Target, an NYN domain-containing protein from Bacillales: MKKTAILVDEMNVIQQLRRLGIHGFNPWNAFYQALQRWNGDKKGVKAFYCANVPKEDAEHEKRNNFFEGLINHNIKVSVGTVVYDSNSRRIAKGVDVALALDIVEHARSGVQDIFICTGDADVVPAIIRAQELGSRVHVVVSRAIPAKNITLAADSVVRLEDILETMPPHRIKYFAKERVS

Starting minibinder: SPSPEELFGLLLDAIGLQIRRWAKDHGITDPSIEDQKEAVRNIIAYLEEKAASGTTDFSFIDDDDVPESEEDRELREEFLAAAQARLAALEAQ

Predicted complex (target, then binder):
């Protein structure tokens, strides 16, 4: 029986990281490891909720290669579909539903602590259901994101900035350029 | 959504985080005012490079240098303003 689940909504977390001047992680598994250490080195499920661009897009295969890298670190990848709205903005479809279903499924399977890396209140009904099933739900979200509804629903709130401070600098992709010699 | 003033303050805090992590990456335990200026100048140079190219590496696709959206440009402009304000404060010391 798995004691923990760490569930990451890629697009939501990337938007939070942007406000901190961060492109991402080198590699994403370093972020999962930081959360595992924060939670007393407890092992469990690592999952990544994301989307891919259409097959016709030149970047489709680059995204697949990225997903294979996650899988090689034993991160389960749930892939939704990118569509474009009337303003040509990217929208990930199927991501929130897959995340919500998995939150409940992990709670039903007896996972004790579920870490949810998103500020999106759309998953609040799944959080409540997981709590009814006996799981503790921890929401990981930046201080820069108001996220009132999801933070009020959670059993605890973990601030993204606090996790980042525990990580080696080379595991985080920053703005900063190398020092001029 | 934070107010413009709240957002600017959060971006100043993010610049502070960047300075601390830059210093740590360069083996600097207690960065001097001059070290901090160097870190901030590097941040400004990066942001100006992205402005000139019209690209961002805050990409949904795990590949750098995609065209900026309007939202990307707006955030970059706010970050640049915060970095410039931090540099001015450091120079006044």
């Amino acid at each position: 029986m798995k004691k923990t689940a760490i569930l990451v909504d890629e697009m939501n977390v990337i938007q939070q990281l942007r406000r901190l001047g961060i492109h991402g992680f080198n590699p994403w598994n370093a972020f999962y490891q930081a959360l595992q250490r924060w939670n007393g080195d407890k092992k469990g499920v690592k999952a990544f909720y994301c989307a891919n661009v259409p097959k016709e897009d030149a970047e489709h295969e680059k995204r697949n290669n990225f997903f294979e890298g996650l899988i090689n670190h034993n991160i389960k990848v749930s892939v939704g579909t990118v569509v474009y709205d009337s303003n040509s903005r990217r929208i990930a479809k199927g991501v929130d539903v897959a995340l919500a279903l998995d939150i409940v499924e992990h709670a039903r399977s007896g996972v004790q602590d579920i870490f949810i890396c998103t500020g999106d209140a759309d998953v609040v009904p799944a959080i409540i259901r997981a709590q009814e099933l006996g799981s503790r739900v921890h929401v990981v979200v930046s201080r820069a994101i108001p996220a009132k509804n999801i933070t009020l629903a959670a059993d605890s709130v973990v601030r993204l900035e606090d996790i980042l401070e525990t990580m080696p600098p080379h595991r985080i992709k920053y703005f900063a350029k190398e020092r001029v010699s | 959504s934070p107010s413009p003033e709240e957002l600017f303050g959060l971006l100043l805090d993010a610049i502070g985080l960047q300075i601390r992590r830059w210093a740590k990456d360069h083996g600097i335990t207690d960065p001097s005012i001059e070290d901090q200026k160097e870190a901030v100048r590097n941040i400004i140079a990066y942001l100006e490079e992205k402005a000139a190219s019209g690209t961002t590496d805050f990409s949904f696709i795990d590949d750098d240098d995609v065209p900026e959206s309007e939202e990307d440009r707006e955030l970059r402009e706010e970050f640049l303003a915060a970095a410039q304000a931090r540099l001015a404060a450091l120079e006044a010391q």

The site combines a largely nonpolar patch, formed by target Leu20, Gly21, Pro169, Tyr174 and Phe175, with charged neighbours such as Arg18 and Glu165. The binder meets it with three helices and the loop between helices 2 and 3. All structures and binding outcomes here are computed predictions, and none has been measured in an experiment.

Each step makes one or more swaps in the current lead, the best design so far, beginning with the starting sequence.

## Step 1: L75Y

With L75Y, the modelled interface deteriorates. Binder Leu75, in helix 3, rests against target Arg18. A tyrosine ring may be too bulky there, but the variant has no reliable placement on the target to confirm this. Leucine stays.

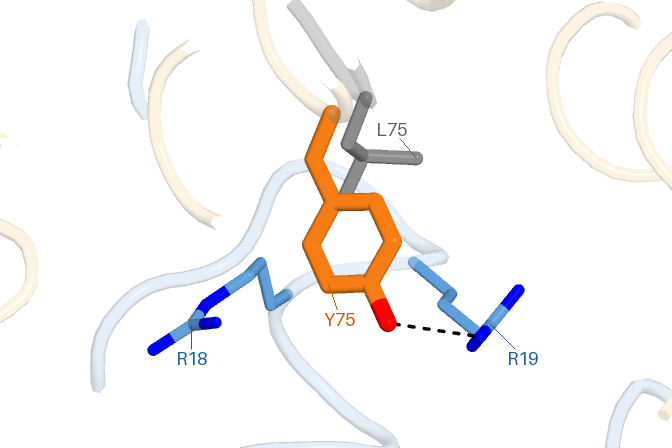
L75Y beside target Arg18 and Arg19, with the old side chain gray, the new one orange and target residues blue. Only one of the repeated predictions is pictured each time, with dashes for its possible hydrogen bonds; a bond that most other predictions lack is treated as absent in the text.

## Step 2: F60L+F79E

F60L+F79E makes the modelled interface deteriorate, and both swaps are dropped. Binder Phe60, in the loop, touches target Met11, Val53, Arg63, Val82 and Arg90, while Phe79 in helix 3 covers target Arg19, Leu20, Gly21 and Phe175. Losing aromatic surface or bringing a charge to a nonpolar patch could each be costly, but the variant's position is uncertain and the effects cannot be separated.

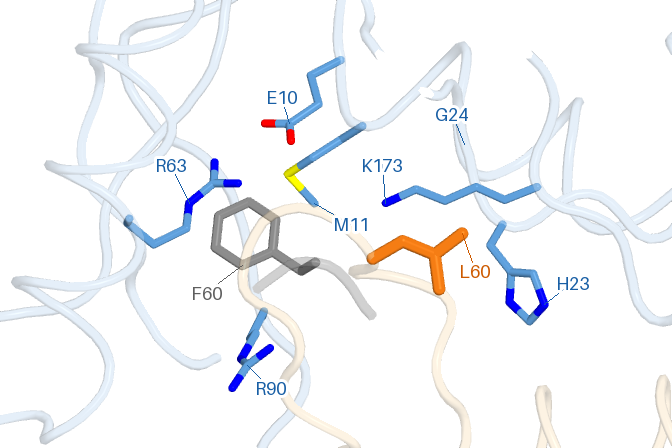
F60L laid onto the earlier pose, near target Met11, Arg63 and Arg90.

## Step 3: Y46V+F58Y

The modelled interface deteriorates under Y46V+F58Y. Binder Tyr46 in helix 2 and Phe58 in the loop both lean on target Phe175, and Phe58 also meets target Arg18 and Gly21 through His23. Valine has less reach, and the added hydroxyl at position 58 may lack a partner. Without a dependable pose, neither idea can be checked. The current lead stands.

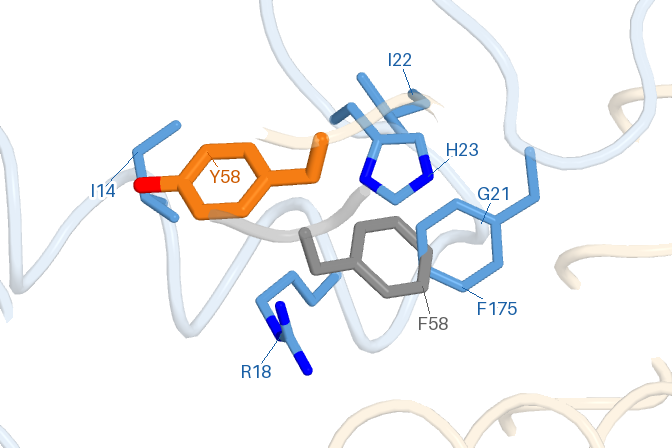
F58Y among target Arg18, Ile22, His23 and Phe175.

## Step 4: E38W+E71W

After E38W+E71W, the modelled interface deteriorates. Binder Glu38 in helix 2 has no lasting target contact, whereas Glu71 in helix 3 forms a salt bridge with target Arg89. Tryptophan cannot keep that charge pairing, which may contribute, although the variant is not placed with confidence. Neither swap is kept.

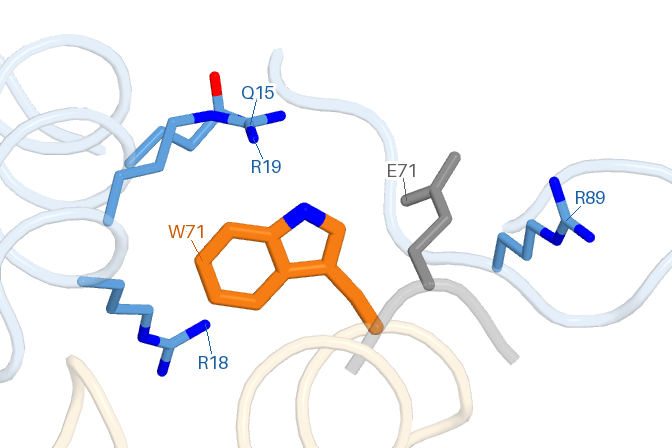
E71W with target Gln15, Arg18, Arg19 and Arg89.

## Step 5: I28E

I28E causes the modelled interface to deteriorate and is discarded. Binder Ile28 sits in the loop after helix 1 and makes no consistent contact with the target. The variant finds no convincing pose, and the contacts do not explain why.

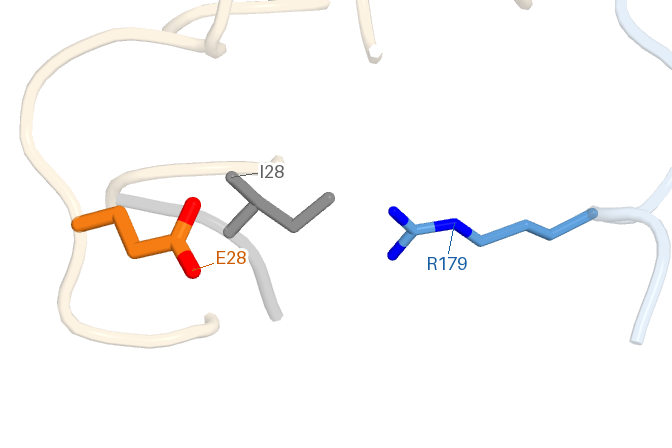
I28E laid onto the earlier pose, with target Arg179.

## Step 6: I28E+F79I

For I28E+F79I, the modelled interface deteriorates against the current lead, which remains the starting design. Isoleucine lacks the broad ring that binder Phe79 lays against target Leu20, Gly21 and Phe175. However, the new pose is unreliable and I28E is unfavorable alone, so the part played by F79I is unknown.

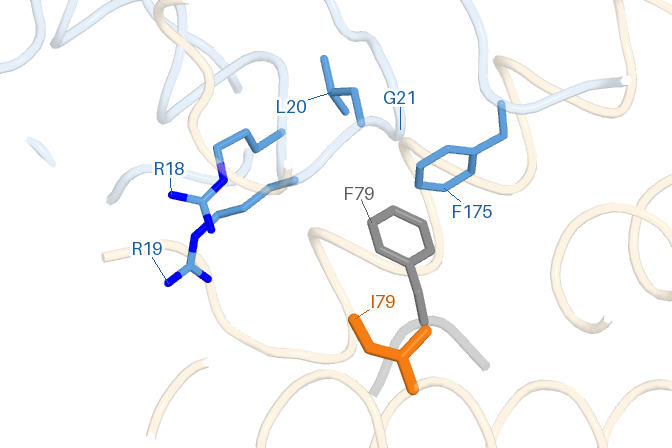
F79I laid onto the earlier pose, near target Leu20, Gly21 and Phe175.

## Step 7: R21L+I61G

With R21L+I61G, the modelled interface improves greatly, and this variant becomes the current lead. In helix 1, binder Arg21 lies against target Pro169 and Tyr174, whereas leucine meets Ile172 and Tyr174. In the loop, binder Ile61 contacts target Glu59, Arg63 and Arg90, while glycine only grazes Glu59 and Arg63.

Elsewhere, binder Lys24 gains a hydrogen bond to the backbone of target Glu165, and binder Asp25 now touches and hydrogen-bonds to target Tyr174. Leucine plausibly suits its nonpolar neighbours, and glycine may let the loop settle differently, but the credit belongs to the pair.

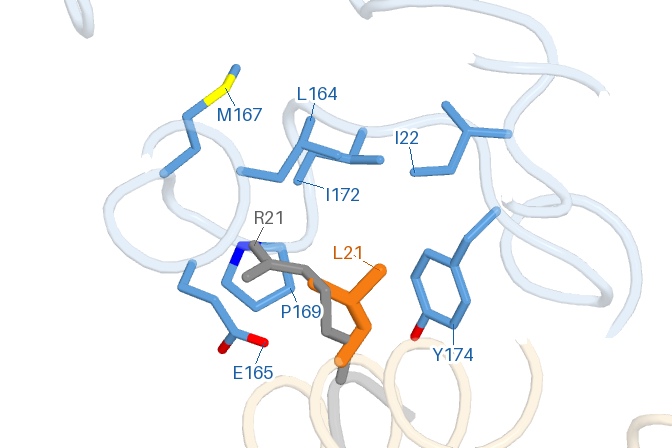
R21L beside target Pro169, Ile172 and Tyr174.

## Step 8: D57A

The modelled interface improves with D57A, which joins R21L+I61G in the current lead. Binder Asp57, in the loop, touches target His23, whereas alanine sits against target Phe175. A methyl group probably suits that ring better than a carboxylate would.

The effects spread. Binder Pro2 and Arg20 gain packing against target Arg19 and Glu165 respectively, and binder Lys24 hydrogen-bonds to the backbone of target Met167. In exchange, binder Leu21 leaves target Ile172, and binder Phe58 leaves target Ile22 and His23.

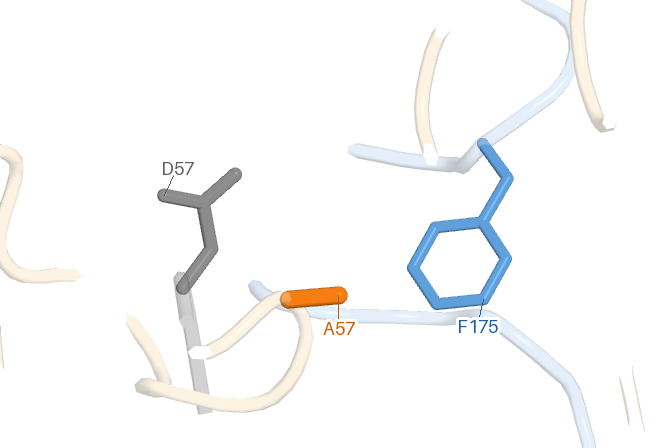
D57A beside target Phe175, with the old binder laid onto the new pose.

## Step 9: Q18Y+E38K

Under Q18Y+E38K, the modelled interface deteriorates sharply, and the pair is dropped. Binder Gln18, in helix 1, hydrogen-bonds to the target backbone at Leu20, Gly21, Phe175 and Ala176. Tyrosine lies along target Tyr174 through Ala176 without those bonds. Binder Trp22 and Ile43 lose target Ala176, and binder Leu47 loses target Phe175, suggesting that the ring crowds its neighbours. E38K may also matter, since it ends a faint contact with target Arg179 and reverses a charge near it.

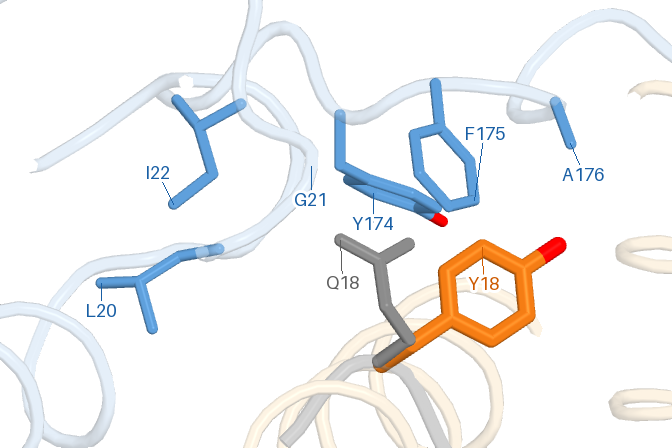
Q18Y among target Leu20, Gly21, Tyr174, Phe175 and Ala176.

## Step 10: W22L+Y46R

W22L+Y46R leads the modelled interface to deteriorate. In helix 1, binder Trp22 touches target Ala176, while leucine meets Tyr174 instead. Binder Tyr46 contacts target His23 and Phe175; arginine gives up His23, bonds to the backbone of Phe175 and reaches Glu178 through Val180. Meanwhile, hydrogen bonds from binder Lys24 to target Met167 and from binder Gly61 to target Lys173 disappear. The new contacts apparently fail to repay the losses, and neither swap is kept.

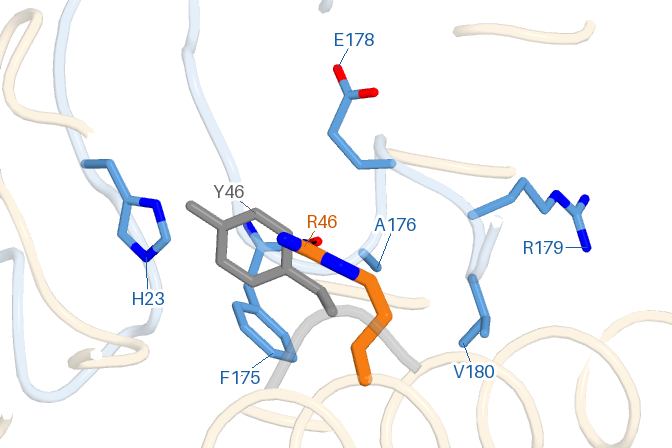
Y46R with target His23, Phe175, Glu178, Arg179 and Val180.

## Step 11: Q18M

Q18M leaves the modelled interface essentially unchanged, so the current lead keeps glutamine. Methionine forfeits the backbone hydrogen bonds of binder Gln18 but preserves its packing against target Gly21, Tyr174 and Phe175. This suggests that a slender, flexible side chain can make up for those bonds through fit.

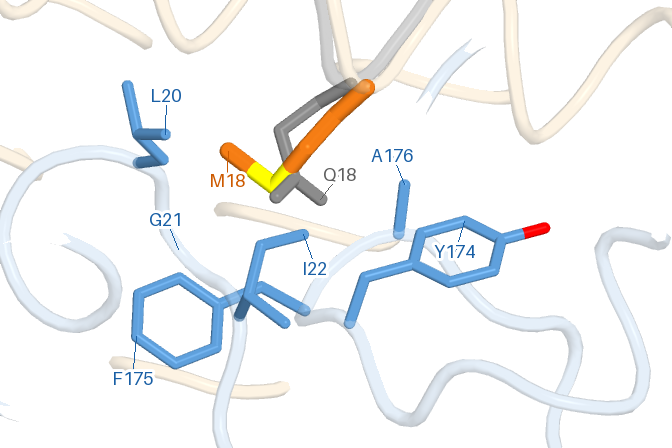
Q18M beside target Gly21, Tyr174 and Phe175.

## Step 12: I43W

The modelled interface deteriorates severely with I43W. Binder Ile43, in helix 2, fits against target Phe175 and Ala176. Tryptophan retains only Phe175, and binder Phe79 loses target Leu20 and Gly21 while gaining Arg19. The large indole probably disturbs the packing shared by helices 2 and 3. Isoleucine stays.

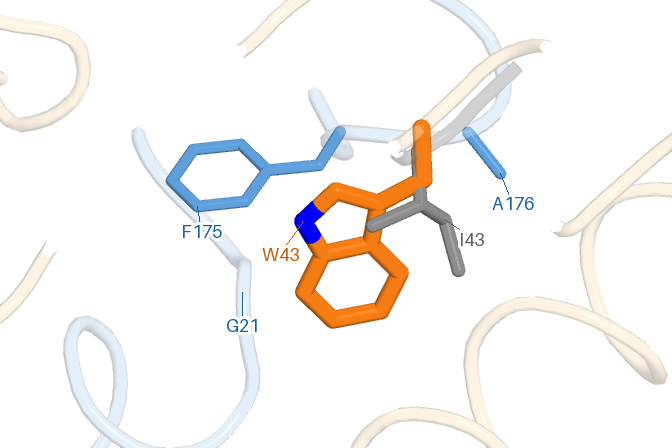
I43W near target Gly21, Phe175 and Ala176.

## Step 13: F79Q

With F79Q, the modelled interface deteriorates, and the swap is set aside. Binder Phe79 covers target Leu20, Gly21 and Phe175, whereas glutamine hydrogen-bonds to the backbone of target Arg18. The binder also shifts, and its Gln18 no longer packs against target Phe175. The polar bond seems a poor trade for the ring's nonpolar surface.

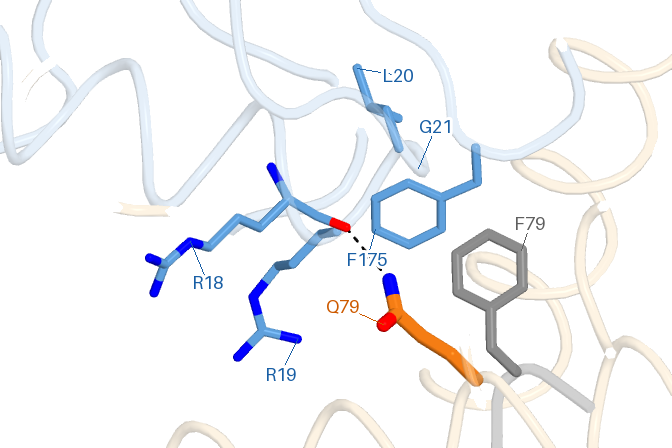
F79Q with target Arg18, Leu20, Gly21 and Phe175.

## Step 14: L17K+L47M

L17K+L47M makes the modelled interface deteriorate. Binder Leu17, in helix 1, touches target Leu20 and Glu165, but lysine contacts Glu161 instead. In helix 2, both leucine and methionine at binder position 47 reach target Phe175. Leaving Leu20 is a plausible cost, as is the lost bond from binder Lys24 to target Met167, though neither swap is tested alone. The current lead stands.

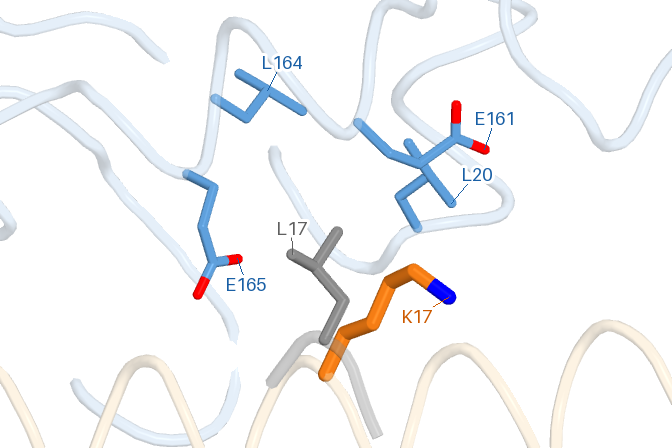
L17K among target Leu20, Glu161, Leu164 and Glu165.

## Step 15: D72Q+F79Y

The modelled interface holds about level with D72Q+F79Y, and the pair is not carried forward. Binder Asp72, in helix 3, forms a salt bridge with target Arg18, while glutamine finds no stable partner. Binder Tyr79 keeps a ring against target Gly21 and Phe175 and adds hydrogen bonds to the backbone of Leu20 and Gly21. A gain may offset a loss, or both swaps may be nearly neutral.

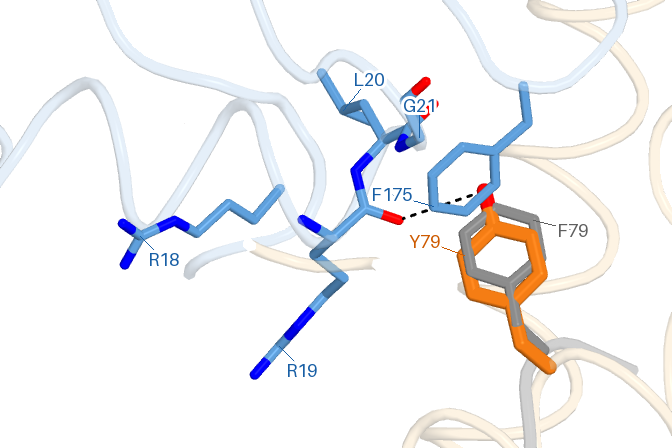
F79Y beside target Leu20, Gly21 and Phe175.

## The best design and what the target wants

The best design overall carries R21L+D57A+I61G, and its modelled interface is confidently placed and greatly improved over the start.

Final sequence: SPSPEELFGLLLDAIGLQIRLWAKDHGITDPSIEDQKEAVRNIIAYLEEKAASGTTAFSFGDDDDVPESEEDRELREEFLAAAQARLAALEAQ

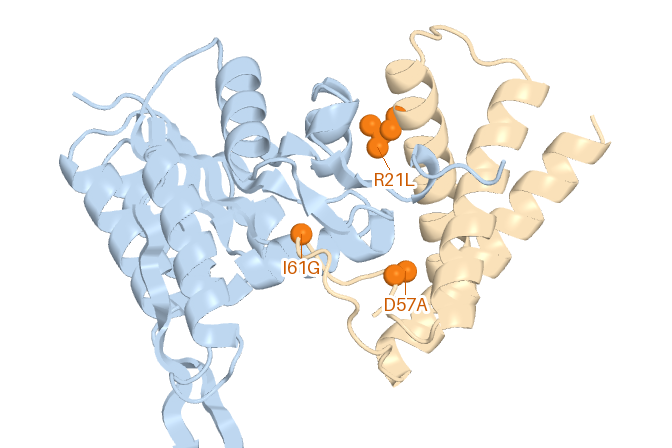
The whole final complex, with the target pale blue, the binder pale orange and the side chains that differ from the start as orange spheres.

The predictions favor a binder that surrounds target Phe175 with largely nonpolar side chains: Ile43, Tyr46, Leu47, Ala57, Phe58 and Phe79. Position 57 does better with alanine than aspartate. Position 79 appears to want an aromatic ring that also reaches target Gly21, and position 18 accepts a slim glutamine or methionine between target Gly21 and Tyr174.

Along helix 1, the favored design places Leu17 on target Leu20 and Leu21 on target Tyr174. Its loop sets Phe60 against target Ile14, Leu17, Phe25 and Trp28, while Gly61 bonds through its backbone to target His23 and Lys173. Leu21 and Gly61 are supported only as a pair. Charged binder residues complete the site: Arg20 pairs with target Glu165, Asp25 with target Lys177, and Glu71 and Asp72 with target Arg18.

The predictions argue against tryptophan at binder position 43, tyrosine at 75, glutamine at 79 and glutamate at 28. Around target Phe175, they favor preserving a close nonpolar fit over adding bulk or trading that fit for a hydrogen bond.